Mutating a minibinder against a ChrR-like cupin domain

The binder covers a surface made of a short strand, neighbouring loops and the C-terminal tail of its target, a ChrR-like cupin domain-containing protein from Pseudomonadota. It is a helical protein of 76 residues and presents helices 1 and 4 to this surface. The structures and binding effects described here may be plausible, but all are computed and none is measured.

Target sequence: MFKTALKAISAAALIALSTAAFAGGDEDHMTQLKDIEWTQFGNTPLHLSVLWGDRETGPYGMYLKIPGGFHVVEHGHTNTYYAVTIQGQWEHTRAGKKEVLPVGSFVMQPGEEFHDDACVGPKDCILLVVQNGKGDVLLPQ

Starting binder sequence: MSEKEKKIRELLKLKLQVVKSGKPISDEDLEKAKKLLKELKASKEQAEEAYELLYNPSEDTVGDFIMLMSMIYNSQ

Each mutant carries one new mutation in the binder and is compared with the current lead, which at first is the starting design.

1. Binder Met71, on helix 4, rests against the target's Thr44, Pro45 and Phe70. What happens to affinity when M71R is introduced? Predicted affinity holds about steady, and the mutation is not kept. Arginine leaves Pro45 and Phe70, stays against Thr44 and hydrogen-bonds to the backbone of target Asn43. The new polar contact may offset the lost nonpolar ones.

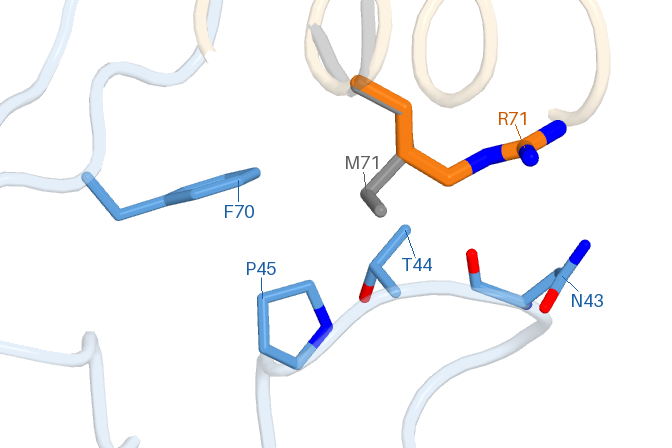
M71R beside target Asn43, Thr44, Pro45 and Phe70, with the old side chain in gray, the new one in orange and target residues in blue. These views use one predicted model apiece and draw its polar contacts as dashes; some don't hold up in repeat predictions, and the text doesn't count them.

2. Binder Leu16, on helix 1, lies against Leu139 and Gln141 in the target's tail. Is L16W deleterious to binding? No, it is predicted to be roughly neutral, and the current lead stands. Tryptophan meets the same residues, so its extra bulk seems to fit without adding anything useful.

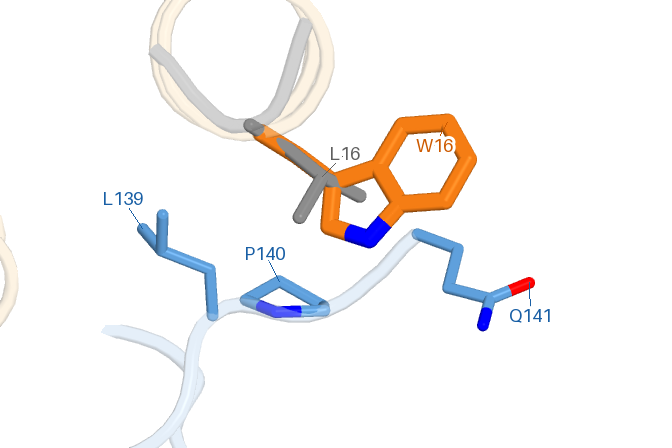
L16W with target Leu139, Pro140 and Gln141.

3. Binder Leu16 therefore still touches target Leu139 and Gln141. How would you characterise the impact of L16Y on the bound state? The modelled bound state is stabilised, and this mutant becomes the current lead. Tyrosine keeps the same partners, while binder Leu12 gains contact with target Glu74 and binder Lys13 with target Gln141. A ring smaller than tryptophan's, tipped with a hydroxyl, may seat helix 1 better against the partly polar tail.

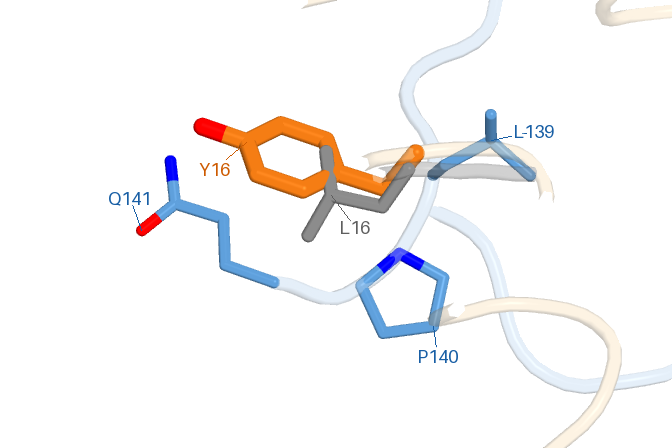
L16Y with target Leu139, Pro140 and Gln141.

4. Binder Ser70, on helix 4, touches target Phe70 and Val73 and hydrogen-bonds to the Val73 backbone. Is binding increased, decreased or unchanged by S70I? Predicted binding is greatly decreased, and serine stays. The mutant cannot be placed reliably on the target, so its contacts are unknown. Isoleucine lacks the hydroxyl and is probably too bulky for so close an approach to the target's backbone.

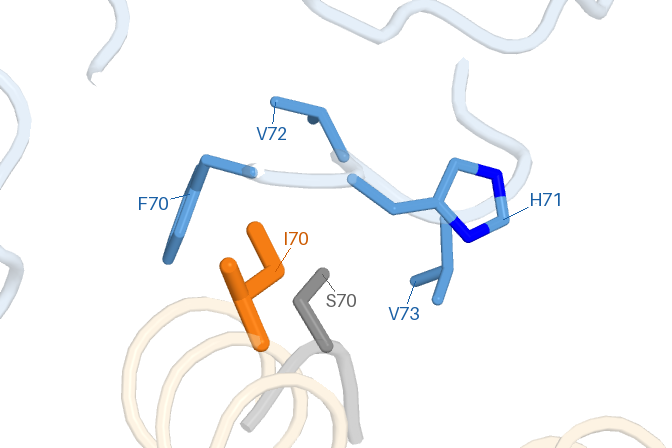
S70I with target Phe70, His71, Val72 and Val73.

5. In the current lead, binder Met71 contacts target Pro45 and Phe70. Would M71I compromise the binder's hold? Unlikely; the predicted hold stays about the same, and the mutation is set aside. Isoleucine only grazes Phe70. Since arginine was also tolerated, the packing of this methionine appears to be dispensable.

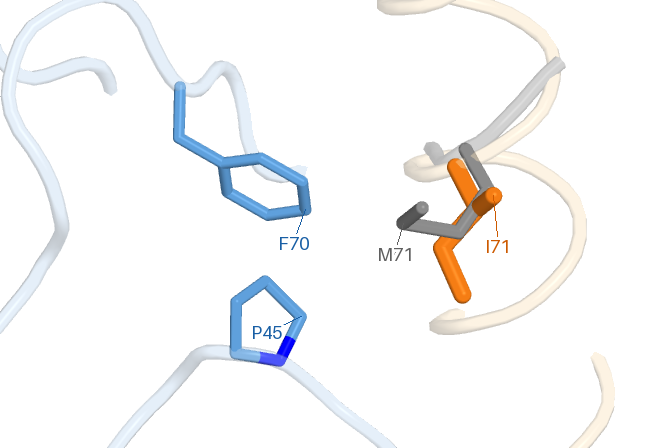
M71I with target Pro45 and Phe70.

6. Binder Asp64, on helix 4, has no lasting contact with the target. What does D64H do to affinity? Computed affinity scarcely moves, so aspartate is retained. Histidine finds no regular partner either, which probably explains why removing the negative charge matters so little.

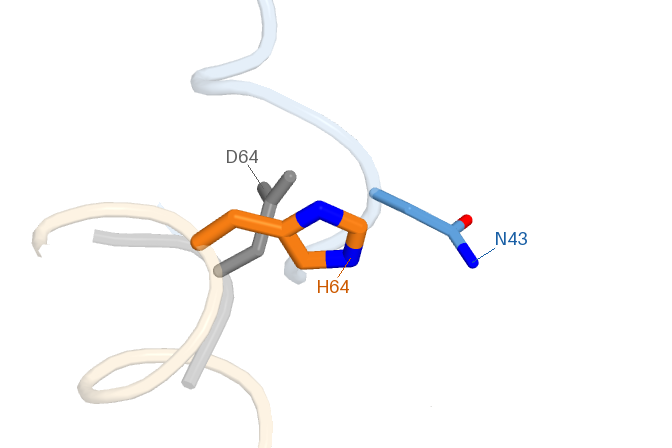
D64H with target Asn43.

7. Binder Tyr73, on helix 4, lies against target His71 and Val73. Does Y73Q harm binding? Yes, it is predicted to be deleterious and is dropped. Glutamine hydrogen-bonds to His71 and still touches Val73, while binder Leu12 loses contact with target Glu74. The hydrogen bond apparently cannot replace the broad face of an aromatic ring.

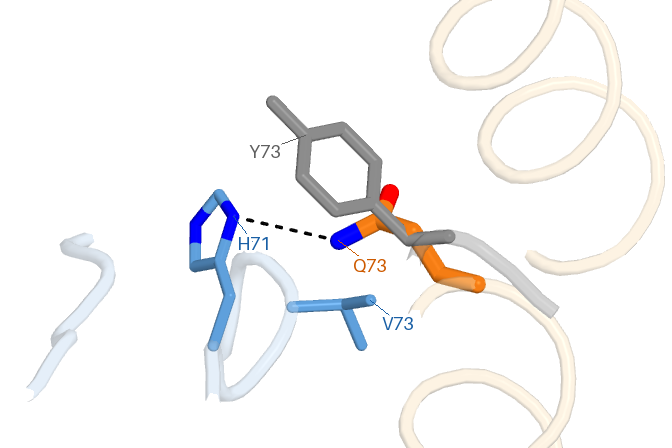
Y73Q with target His71 and Val73.

8. With binder Tyr73 still covering target His71 and Val73, how does Y73T affect the bound state? The bound state is predicted to be destabilised, and tyrosine stays. Threonine misses His71 and only brushes Val73, although binder Met69 now reaches that valine. Both replacements suggest that this spot needs a large, flat side chain.

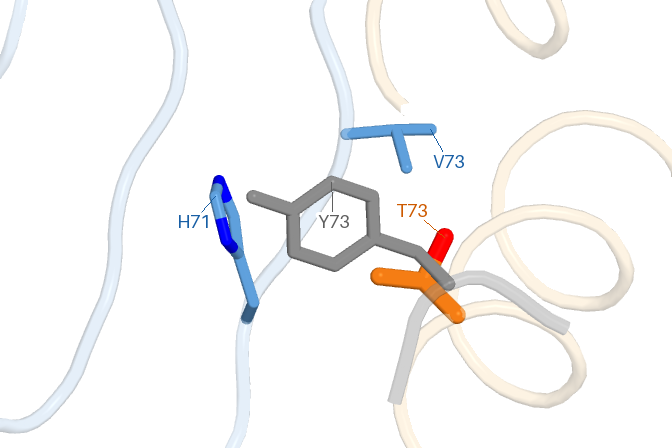
Y73T with target His71 and Val73.

9. Binder Leu12, on helix 1, sits among target Glu74, Leu139 and Pro140. Does L12Y increase binding, decrease it or leave it unchanged? It decreases predicted binding and is not adopted. Tyrosine keeps Leu139 and Pro140 and hydrogen-bonds to the Glu74 backbone. However, binder Ile8, Lys13 and Tyr16 lose contact with target Val73, Gln141 and Leu139, respectively, so the larger ring may prop helix 1 away from the surface.

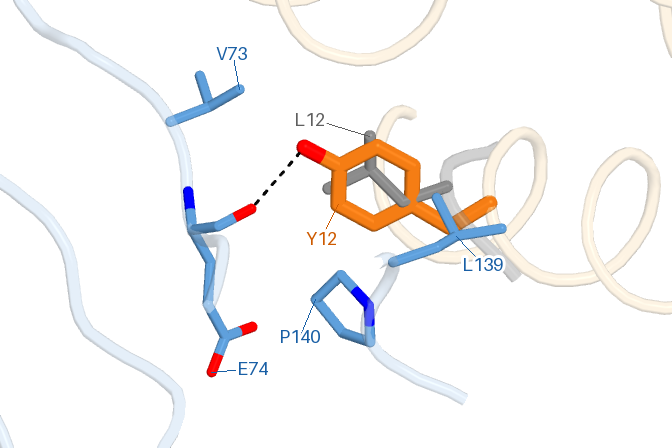
L12Y with target Val73, Glu74, Leu139 and Pro140.

10. Binder Tyr16 rests on target Leu139 and Gln141. Would Y16E loosen the binder's hold? Yes, the predicted hold weakens, and tyrosine remains. Glutamate reaches the same residues, so the contacts alone do not explain the loss. A negative charge may suit the tail less well than the uncharged leucine, tryptophan or tyrosine.

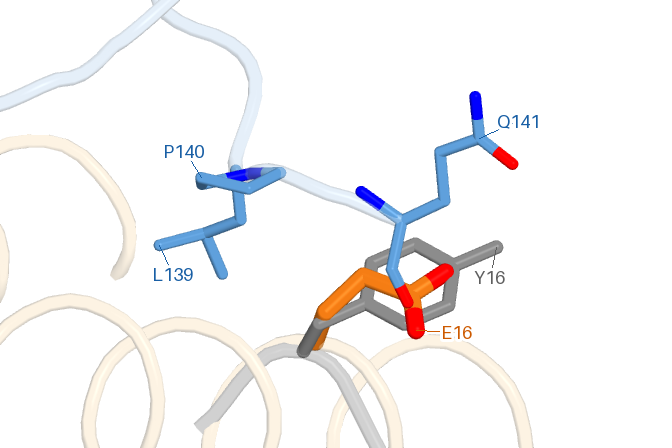
Y16E with target Leu139, Pro140 and Gln141.

11. Binder Asn74, on helix 4, touches target Phe70 and His71 and hydrogen-bonds to the His71 backbone. What happens to affinity with N74D? Modelled affinity holds roughly steady, and the current lead is unchanged. Aspartate preserves both the packing and the hydrogen bond, probably because it has nearly the same shape and also offers an oxygen acceptor.

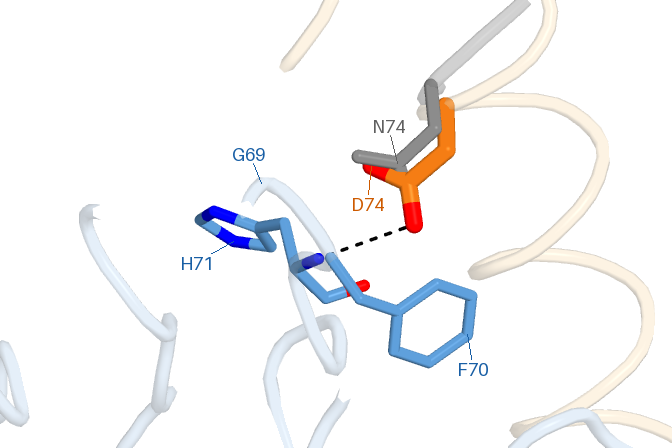
N74D with target Gly69, Phe70 and His71.

12. Binder Glu49, on helix 3, makes no persistent contact with the target. Is E49F deleterious to binding? No, the prediction is about neutral, and the mutation is left behind. Phenylalanine does not engage the target either, and a hydrophobic ring presumably helps only where it has a surface to cover.

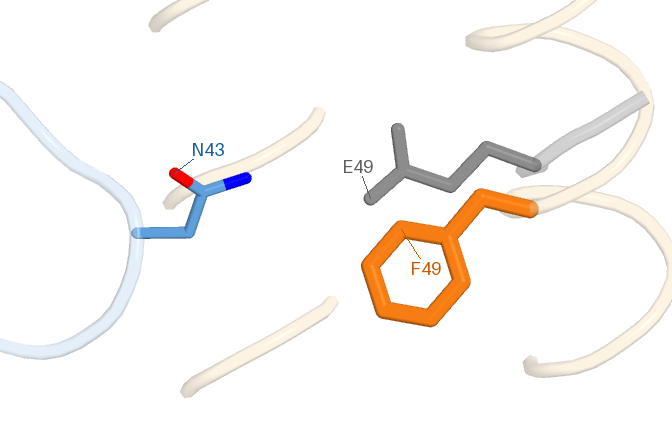
E49F with target Asn43.

13. Binder Lys13, on helix 1, leans against target Gln141. What impact does K13R have on the bound state? The computed bound state is essentially unaltered, so lysine is kept. Arginine only skims Gln141, and binder Leu12 loses contact with target Glu74. Neither contact seems decisive on its own.

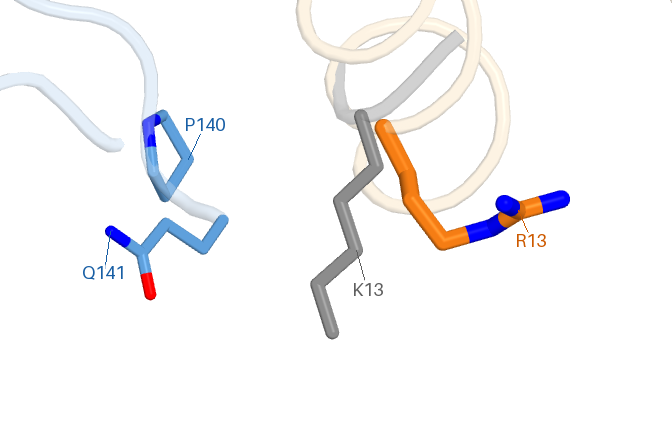
K13R with target Pro140 and Gln141.

14. Binder Phe65, on helix 4, makes only glancing contact with target Leu139. Is binding increased, decreased or unchanged by F65Y? Predicted binding is sharply decreased, and the mutant is discarded. Tyrosine meets target Val73, Leu139 and Pro140 and hydrogen-bonds to the Glu74 backbone, but the whole binder shifts. Binder Asp60 and Asp64 gain hydrogen bonds to target Asn43, while on helix 1 Ile8 loses target Val73 and Leu12 loses target Glu74 and Pro140. The new contacts seem to come at the cost of a better arrangement.

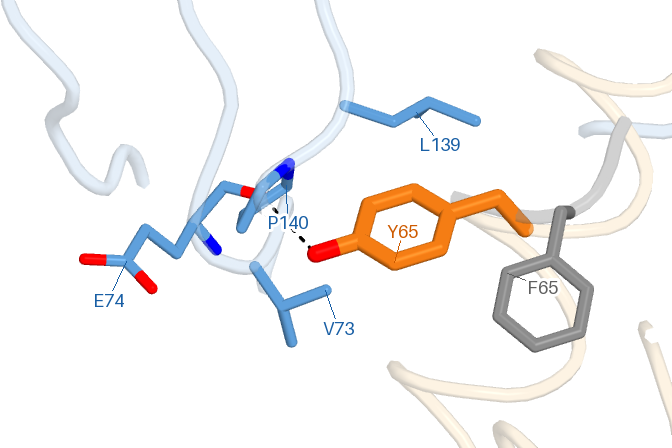
F65Y with target Val73, Glu74, Leu139 and Pro140.

15. Binder Phe65 again starts from its light touch on target Leu139. Would F65L compromise the hold? Yes, the predicted hold is far weaker, so phenylalanine stays. Leucine has no stable target contact; binder Val62 gains target Val137, and binder Leu12 loses target Glu74. These small changes do not explain so large a loss. Given the tyrosine result too, phenylalanine may be the precise shape that keeps the binder's helices in position.

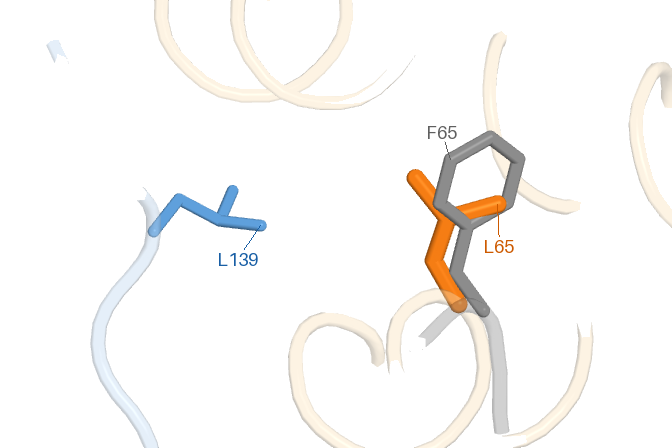
F65L with target Leu139.

16. Binder Glu5, on helix 1, has no consistent target contact in the current lead, though it lay near the like-charged target Asp116 in the starting design. What happens to affinity when E5K is introduced? Predicted affinity rises, and this mutant, which retains L16Y, becomes the current lead. Lysine forms a salt bridge with Asp116, probably turning a mild repulsion into an attraction.

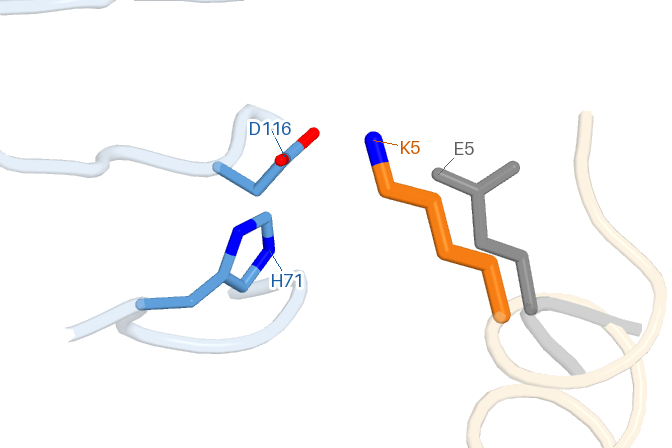
E5K with target His71 and Asp116.

17. Binder Glu48, on helix 3, lies clear of the target. Is E48K harmful to binding? No, it is predicted to be about neutral and is not carried forward. Lysine also stays out of reach, which suggests that a charge reversal needs a nearby partner to be useful.

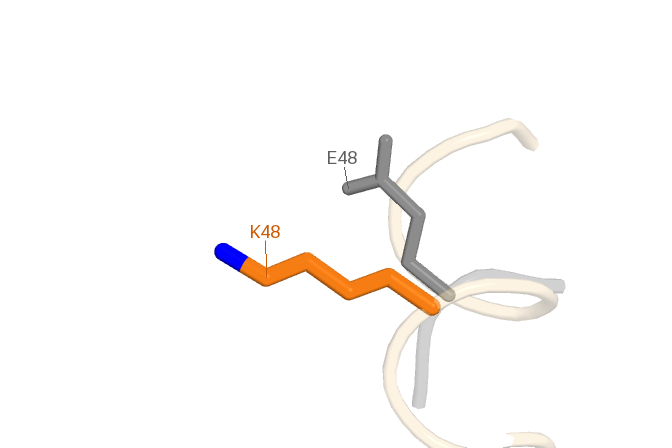
E48K, with no target residue close enough to be drawn.

18. Binder Ile66, on helix 4, nestles against target His75, Val137 and Leu139. How would you characterise the impact of I66L on the bound state? The bound state is predicted to be stabilised, and this mutant takes over as the current lead. Leucine keeps His75 and Val137 but exchanges Leu139 for Val73. Binder Lys13 gains target Pro140, while binder Leu12 and Tyr16 lose target Leu139. Moving the branch away from the backbone may suit both the helix and this hollow in the target.

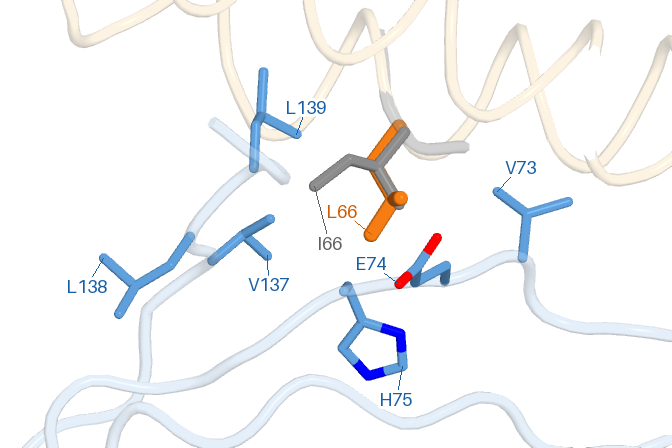
I66L with target Val73, His75, Val137 and Leu139.

19. Binder Leu66 now touches target Val73, His75 and Val137. Does L66K increase binding, decrease it or leave it unchanged? Predicted binding is about unchanged, and leucine is retained. Lysine keeps the same partners, while binder Met67 gains target Leu46 and binder Lys5 comes near the like-charged target Lys98. Lysine's hydrocarbon stem, also unbranched near the backbone, can probably stand in for leucine.

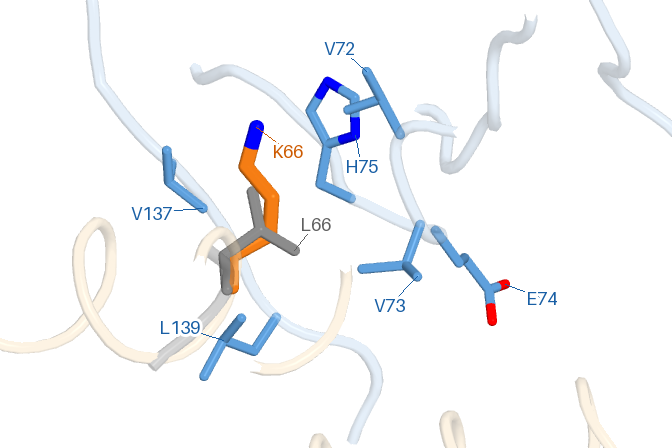
L66K with target Val73, Glu74, His75 and Val137.

The best design overall is mutant 18, which combines E5K, L16Y and I66L. It is predicted to bind far better than the starting design, and its interface is modelled with confidence.

Final binder sequence: MSEKKKKIRELLKLKYQVVKSGKPISDEDLEKAKKLLKELKASKEQAEEAYELLYNPSEDTVGDFLMLMSMIYNSQ

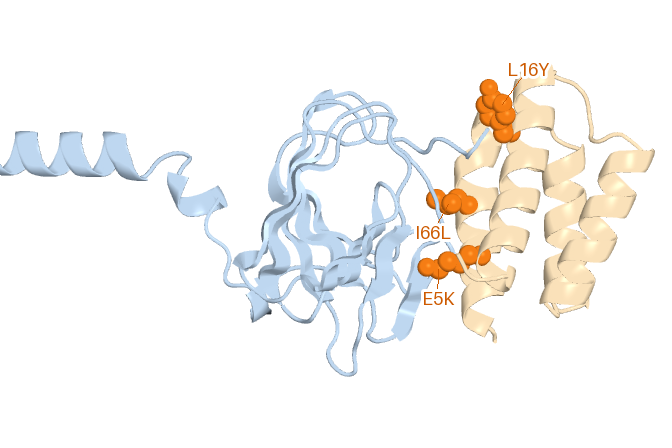
The final complex, with the target in pale blue, the binder in pale orange and side chains that differ from the start as orange spheres.

On helix 1, the predictions favor positive charges facing the target's acids: binder Lys5 pairs with Asp116, and binder Arg9, which was never varied, with Glu74. They favor leucine over tyrosine at binder position 12, against target Glu74 and Pro140. At binder position 16 they favor tyrosine, which hydrogen-bonds to target Gln141 in the final model.

On helix 4, they favor a side chain unbranched near the backbone at position 66, against target Val73, His75 and Val137. They also favor a small serine at 70 to bond with the target's Val73 backbone, an aromatic ring at 73 over target His71 and Val73, and asparagine or aspartate at 74 to bond with the target's His71 backbone. Binder Phe65 is best left alone despite its slight contact, whereas positions 13, 48, 49, 64 and 71 tolerate the changes tried.

The predictions argue against bulk at binder positions 12 and 70, an acid at 5 or 16, and loss of the ring at 73. They also give no support to gaining a hydrogen bond at the expense of the surrounding fit.